# Side-chain replacements in an antibody Fv against a DUF4031 domain-containing protein

Target, a DUF4031 domain-containing protein: MTVYVDVLMNHGWKLRGHPTKNCHMFTDGDIEELHEMAEAIGMKRSWFQDKRIKHYDLHARRRQKAVELGAVEVSRREAVKIWQTLK

Starting Fv, with heavy (HC) and light (LC) chains each numbered sequentially: VH: EVQLQQSGAELVKPGASVKLSCTASGFEHTAATMHWVKQRPEQGLEWIGRIRLRTGETKYDPKFQGKATITADTSSNAAYLQLSSLTSEDTAVYFCAREVFIKIYWGQGTLVTVSS VL: DIVLTQSPASLAVSLGQRATISCRASESLRKFFVDYLHWYQQKPGQPPKLLIYRASNLQSGIPTRFSGSGSRTDFTLTINPVEADDVATYYCQQVVREVRAFGGGTKLEIK

Backbone model:
């Protein structure tokens, strides 16, 4: 099982008043793996988005840390394919 | 620096139990999975099971259920493998491994010898 | 349970030549576009050392003469050129399931 990160996009996020791109971090397996990655990259559990696609929102620095730990980078098309199987 | 230190060699009698330890340093304990692996003399590697340190959830290879019990203690940064009802088939080196996704750190191994 | 079959069980290779080690899985190790197979090296008296993760990714600190290829059920570890330091036993491991499994190992010797 693995954790995925998609493409950084402008979703209206601001960090210290500056526009900041973010991406989604999600899993195709055990949700505890997603939470473990989130903790390892310094995120709080309360930032978890318990939506149709369960995920965390990452800015660029955290995205890079996730990739360094083995998160798989996916394109928008690849992410959509995975999401379609997660229901 | 990340290091795993395993407890010393054990010489034990058949029918006894033994508890092996694996202590991690240089980590925060809650973002990792601890694995145990068995290697009999001149034989291959056998995966025993793992514990998720964040939740305490365990998973075992079915052939080790009833034989092995994996626990962890976050206050001492340690994971444990208990082996019960020892027989000569349990004579082996036992390795622990700390996994954070593709970052995998191994202990040096602990020899357990079961001898009458 | 997924069974991993390694071949050959042992091989002897001259220094500077290519060594090729096979791992075949009883079931596909692929989920989406990732093949969940690791390759380990183990020298006598030492713990295993991760060489290749997810079939083809070289682990940090591992020489580029190690490479992995294959997909789904058929995987290959290649060592080219073989050096004296490569005398070891090599294991594949599936990590697609929560219950992990190792292959039986391939012992590499220098002839």
């Amino acid at each position: 099982m693995t954790v995925y990160v998609d493409v950084l996009m402008n979703h209206g996020w601001k960090l210290r008043g500056h526009p900041t791109k973010n991406c989604h971090m999600f899993t195709d397996g055990d949700i505890e793996e997603l939470h473990e990655m989130a903790e390892a990259i310094g995120m709080k559990r309360s930032w978890f988005q318990d939506k149709r696609i369960k995920h965390y929102d990452l800015h660029a620095r955290r995205r890079q840390k996730a990739v360094e730990l083995g998160a798989v980078e996916v394109s928008r098309r690849e992410a959509v394919k995975i999401w379609q199987t997660l229901k | 620096e990340v290091q795993l230190q395993q407890s010393g060699a054990e010489l034990v009698k058949p029918g006894a139990s033994v508890k092996l330890s694996c202590t991690a340093s240089g980590f925060e304990h809650t973002a990792a999975t601890m694995h145990w692996v068995k290697q009999r003399p001149e034989q291959g590697l056998e995966w025993i099971g793992r514990i998720r340190l964040r939740t305490g959830e365990t998973k075992y290879d079915p052939k080790f259920q009833g034989k092995a019990t994996i626990t962890a203690d976050t206050s001492s940064n340690a994971a444990y493998l208990q082996l019960s009802s020892l027989t000569s088939e349990d004579t082996a080196v036992y390795f622990c491994a700390r996994e954070v996704f593709i970052k995998i750190y191994w202990g040096q191994g602990t020899l357990v010898t079961v001898s009458s | 349970d997924i069974v991993l079959t390694q071949s050959p069980a042992s091989l002897a290779v001259s220094l500077g030549q290519r060594a090729t080690i096979s791992c075949r899985a009883s079931e596909s190790l692929r989920k989406f576009f990732v093949d969940y197979l690791h390759w380990y090296q183990q020298k006598p008296g030492q713990p295993p050392k991760l060489l290749i993760y997810r079939a083809s990714n070289l682990q940090s600190g591992i020489p580029t003469r190690f490479s992995g290829s294959g997909s789904r059920t058929d995987f290959t570890l290649t060592i080219n050129p073989v050096e004296a330091d490569d005398v070891a036993t090599y294991y594949c491991q599936q990590v697609v399931r929560e219950v992990r499994a190792f292959g039986g190992g391939t012992k590499l010797e220098i002839k």

Every structure and binding outcome described here was predicted by computation, not measured.

## HC arginine 54 to histidine, LC valine 96 to glutamine

With both replacements, predicted affinity stayed about where it was. HC Arg54, in CDR-H2, had formed salt bridges with target Glu32 and Glu39, but lay near the like-charged target Arg45. Histidine only grazed these glutamates, so lost attraction may have been offset by relieved repulsion. LC residue 96 merely brushed target Met1 in either form. Neither replacement was kept.

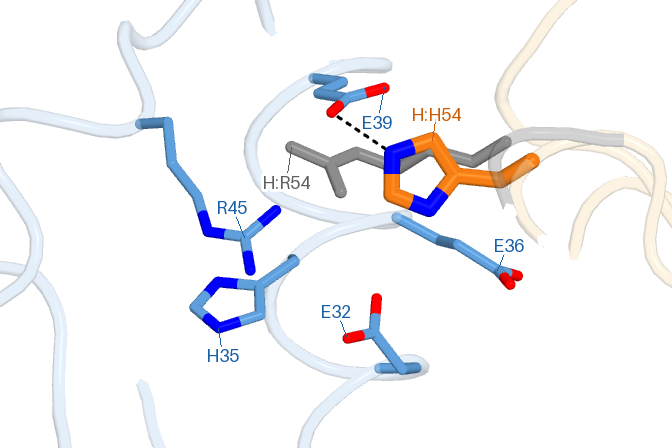
HC arginine 54 (gray) to histidine (orange), with target Glu32, His35, Glu36, Glu39 and Arg45 (blue). Dashes in these pictures mark polar contacts in a single prediction; the text counts only contacts that most of the models share.

## HC arginine 54 to tryptophan, HC isoleucine 102 to phenylalanine

When this pair was applied, modelled binding weakened sharply, and the starting design remained the running best. HC Trp54 lay against target Glu32 without arginine's salt bridges. In CDR-H3, HC Phe102 still touched target Gly70 but lost isoleucine's packing and backbone hydrogen bond with target Leu69. Either bulky ring could have been responsible.

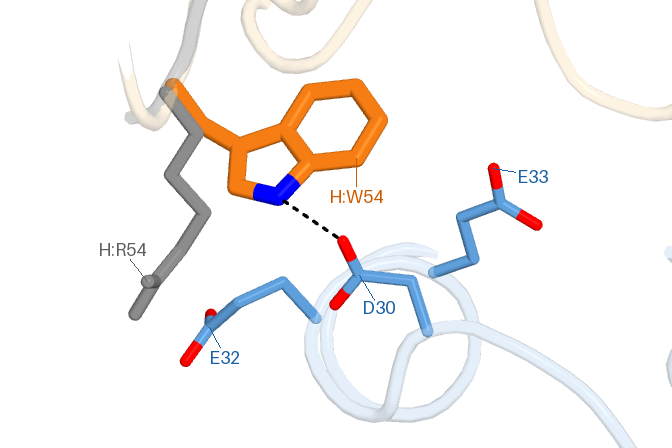
HC arginine 54 to tryptophan, the old binder overlaid on the new pose, with target Asp30, Glu32 and Glu33.

## HC phenylalanine 101 to tyrosine

For this variant, the computed result was a loss of binding relative to the running best. HC Phe101 had rested against target Val3 and the helical Glu33, Glu36 and Met37. Tyrosine left those glutamates and hydrogen-bonded to the backbone of target Val3 and Gly70, while HC Arg52 and Arg54 each lost a salt bridge. Accommodating the hydroxyl may have disturbed the surrounding fit.

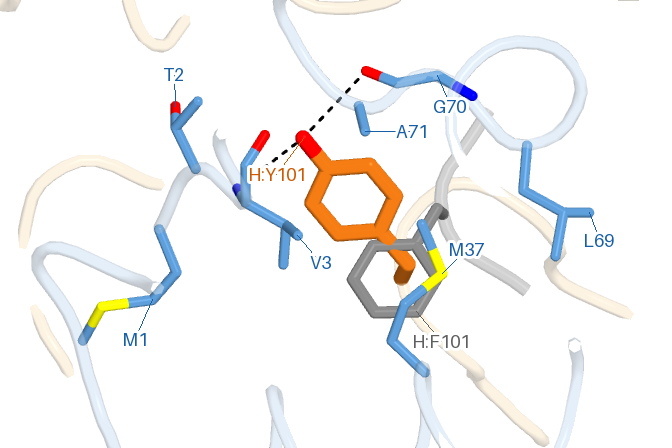
HC phenylalanine 101 to tyrosine, with target Met1, Thr2, Val3, Met37, Leu69, Gly70 and Ala71.

## LC phenylalanine 32 to leucine

The leucine variant showed essentially unchanged predicted binding and was not retained. In CDR-L1, LC Phe32 had covered target Asp28, Ile82 and Thr85. Leucine no longer reached Thr85, and neighbouring LC Lys31 lost its salt bridge to target Asp28. A smaller hydrophobic side chain apparently sufficed here.

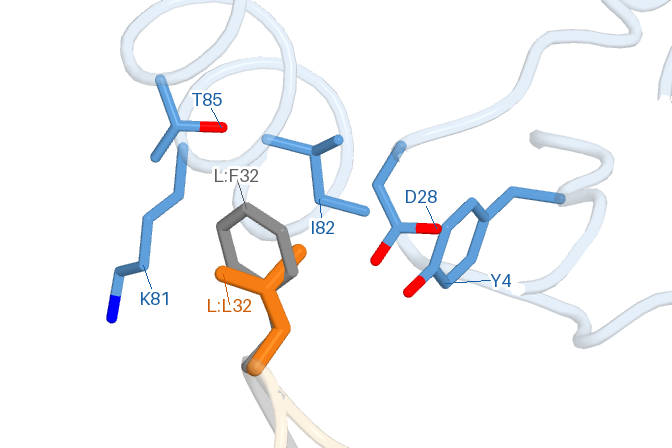
LC phenylalanine 32 to leucine, with target Tyr4, Asp28, Lys81, Ile82 and Thr85.

## HC glutamate 28 to threonine

Under this replacement, predicted affinity moved upward, and the design became the running best. Neither side chain at this CDR-H1 position made lasting contact with the target. Elsewhere, HC Phe101 gained target Ala40 and Leu69 while leaving Val3, and HC Arg52 lost its salt bridge to target Glu36. Removing a negative charge near an acidic surface may have helped, although no direct contact explained the gain.

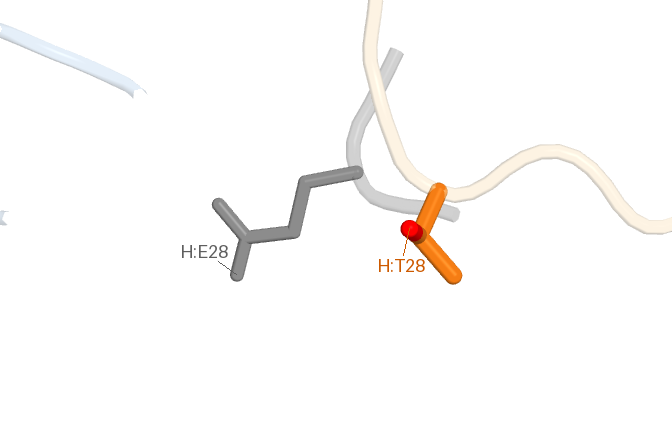
HC glutamate 28 to threonine, with no target residue close enough to be drawn.

## LC valine 99 to proline

Proline seemed to leave the computed affinity intact. Neither it nor valine engaged the target from this CDR-L3 position, so the more rigid backbone was apparently tolerated without benefit. The running best kept valine.

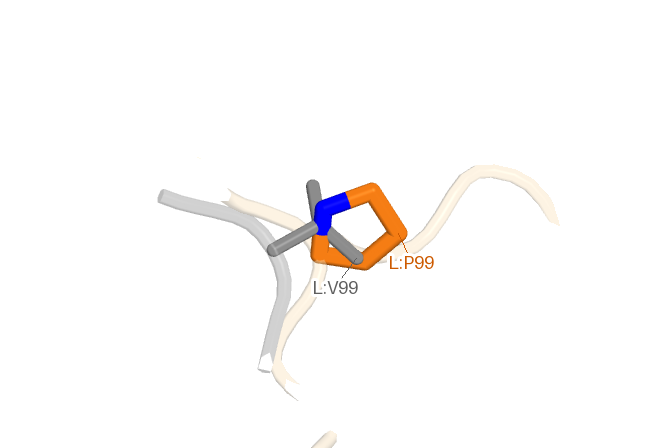
LC valine 99 to proline, with no target residue near enough to appear.

## HC phenylalanine 101 to leucine, LC phenylalanine 33 to leucine

With both leucines, predicted affinity stayed near that of the running best, and neither was adopted. HC Leu101 kept target Met37 but exchanged Glu36, Ala40 and Leu69 for Thr2, Val3 and Gly70. LC Leu33 kept target Glu78 and lost Lys81 and Ile82. New contacts from HC His29 and Ala31 to target Glu39 may have compensated for the missing rings.

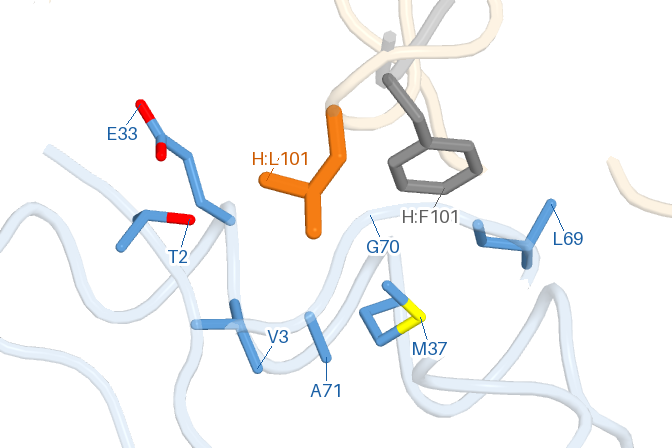
HC phenylalanine 101 to leucine, with target Thr2, Val3, Glu33, Met37, Leu69, Gly70 and Ala71.

## LC arginine 54 to tryptophan

When tryptophan was introduced, modelled binding weakened. LC Arg54, in CDR-L2, had hydrogen-bonded to the backbone of Gly70 in a target loop. Tryptophan lay against target Gly70 and Val72 without that bond, and LC Phe33 lost touch with target Lys81. Nonpolar contact seemed a poor substitute for a flexible, positively charged donor.

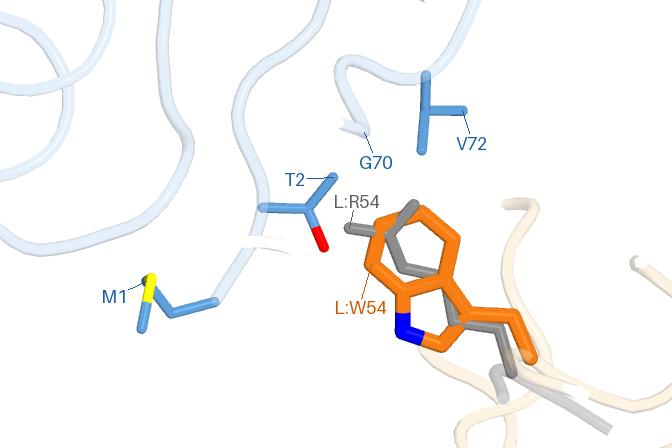
LC arginine 54 to tryptophan, with target Met1, Thr2, Gly70 and Val72.

## HC alanine 31 to isoleucine

For this design, the predicted result was parity in binding with the running best, which kept alanine. HC Ala31, in CDR-H1, had touched target Glu36. Isoleucine also reached Glu39 on the next turn of the helix, while HC Arg54 lost its packing against Glu36. These changes may have cancelled.

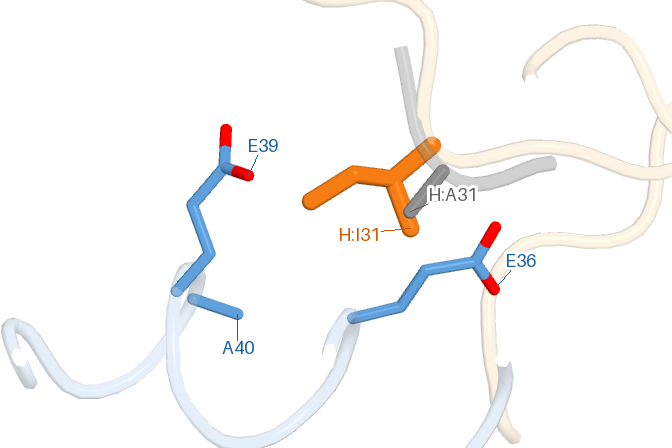
HC alanine 31 to isoleucine, with target Glu36, Glu39 and Ala40.

## LC tyrosine 36 to tryptophan

The tryptophan variant showed reduced binding in the prediction. LC Tyr36 had rested against target Met1, and the larger ring added Thr2. LC Phe32 also gained contact with target Tyr4, and LC Arg54 a hydrogen bond to target Thr2. These additions did not explain the loss, and tyrosine was kept.

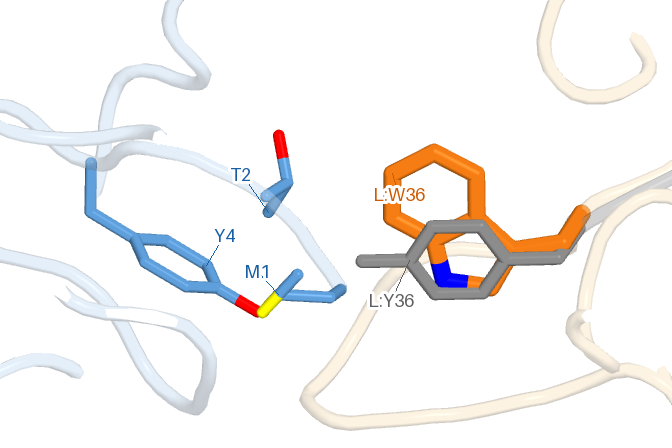
LC tyrosine 36 to tryptophan, with target Met1, Thr2 and Tyr4.

## LC phenylalanine 32 to leucine, LC tyrosine 36 to threonine

Under these replacements, computed affinity moved downward, and both were discarded. LC Leu32 again fell short of target Thr85, while LC Thr36 lost tyrosine's contact with target Met1. Several HC contacts also shifted. Because leucine alone had been neutral in the starting design, threonine was the likelier cause. Together with the tryptophan result, this suggested that tyrosine's size and shape suited the target's N-terminus.

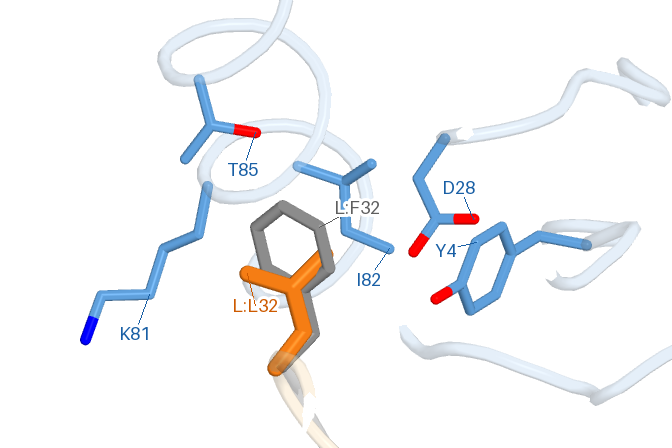
LC phenylalanine 32 to leucine, with target Tyr4, Asp28, Lys81, Ile82 and Thr85.

## LC arginine 54 to aspartate

Aspartate seemed to diminish predicted affinity, so arginine stayed. The short carboxylate could not donate a hydrogen bond to the backbone of target Gly70 and made no lasting contact of its own. Tryptophan had also lost this bond, which pointed to it as a shared reason for both losses.

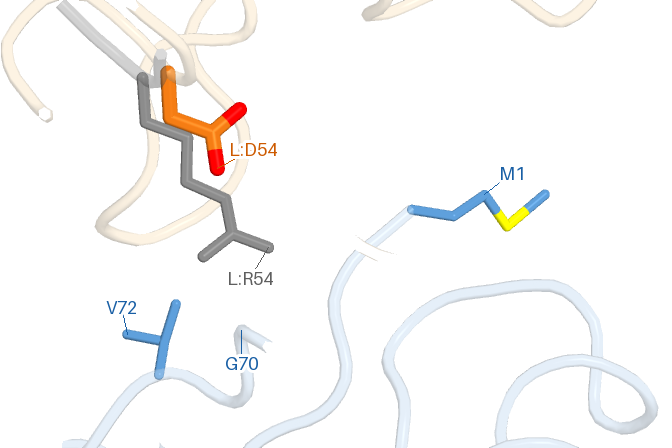
LC arginine 54 to aspartate, with target Met1, Gly70 and Val72.

## HC alanine 31 to phenylalanine

With phenylalanine, predicted affinity rose, and this design became the running best. The ring extended alanine's contact from target Glu36 to Glu39, while HC Arg54 stopped packing against Glu36. Isoleucine had done the same without benefit, so the contacts alone did not explain the difference. A broad, flat ring may have covered the glutamates' methylene groups more fully.

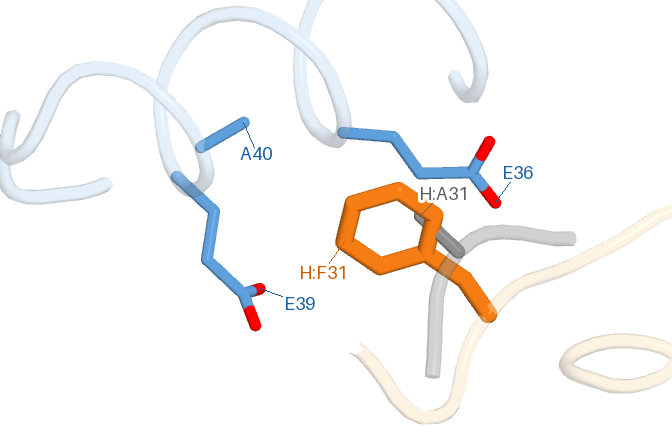
HC alanine 31 to phenylalanine, with target Glu36, Glu39 and Ala40.

## LC phenylalanine 32 to tyrosine

When tyrosine was substituted, modelled binding persisted largely unchanged, and phenylalanine was retained. The ring still covered target Asp28, Ile82 and Thr85, and added a hydrogen bond to Thr85. That bond may only have repaid the cost of taking the hydroxyl out of water.

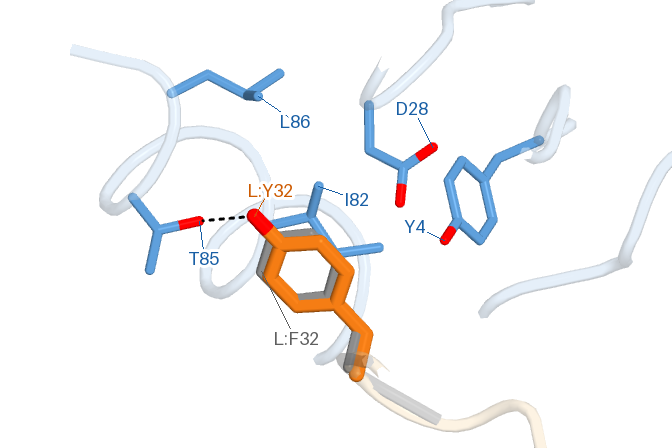
LC phenylalanine 32 to tyrosine, with target Tyr4, Asp28, Ile82, Thr85 and Leu86.

## HC alanine 32 to glycine, LC lysine 31 to arginine

For this pair, the computed result was a gain in binding over the running best, and both were carried forward. HC Ala32 had made no lasting contact, whereas glycine's backbone hydrogen-bonded to target Glu36, perhaps because losing the methyl allowed a closer approach. LC Lys31 had only skimmed target Tyr4 and Asp28; arginine formed a salt bridge with Asp28 and touched Met1. HC Phe31 also reached target Ala40, although HC Arg52 lost its salt bridge to target Glu33. The replacements' separate contributions remained unknown.

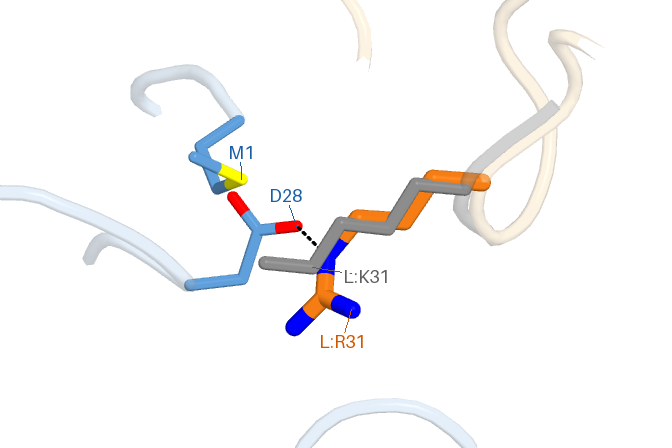
LC lysine 31 to arginine, with target Met1 and Asp28.

## The resulting design and the target's preferences

The best design overall combined HC Thr28, Phe31 and Gly32 with LC Arg31. It was predicted to bind far better than the starting Fv, with a confidently modelled interface.

Final sequence: VH: EVQLQQSGAELVKPGASVKLSCTASGFTHTFGTMHWVKQRPEQGLEWIGRIRLRTGETKYDPKFQGKATITADTSSNAAYLQLSSLTSEDTAVYFCAREVFIKIYWGQGTLVTVSS VL: DIVLTQSPASLAVSLGQRATISCRASESLRRFFVDYLHWYQQKPGQPPKLLIYRASNLQSGIPTRFSGSGSRTDFTLTINPVEADDVATYYCQQVVREVRAFGGGTKLEIK

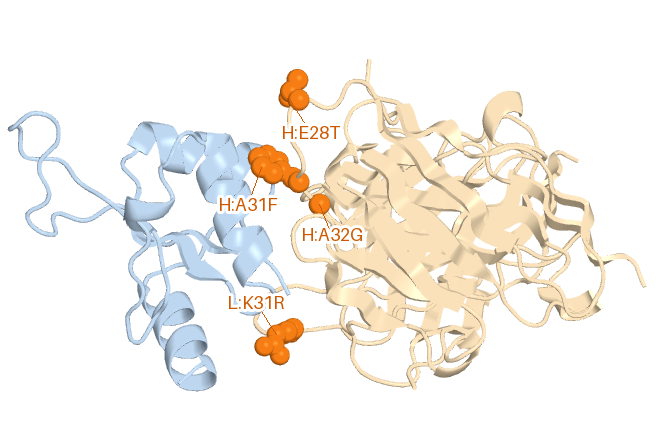
The final complex, with the target pale blue, the binder pale orange and the side chains differing from the start as orange spheres.

Along the target's acidic helix, the predictions favored an aromatic ring at HC 31 and a side chain without a hydroxyl, phenylalanine or possibly leucine, at HC 101 against target Met37. HC Gly32 offered its backbone to target Glu36, and HC Arg52 and Arg54 paired with nearby carboxylates, although histidine at HC 54 was tolerated. HC Ile102 covered target Leu69 and Gly70.

On the LC, the predictions favored arginine at 54 to bond with target Gly70, tyrosine at 36 against target Met1 and, as part of a pair, arginine at 31 facing target Asp28. LC 32 accepted phenylalanine, leucine or tyrosine against target Ile82.

The choices to avoid, by these predictions, were glutamate at HC 28, tyrosine at HC 101, HC Trp54 together with Phe102, tryptophan or aspartate at LC 54, and tryptophan or probably threonine at LC 36.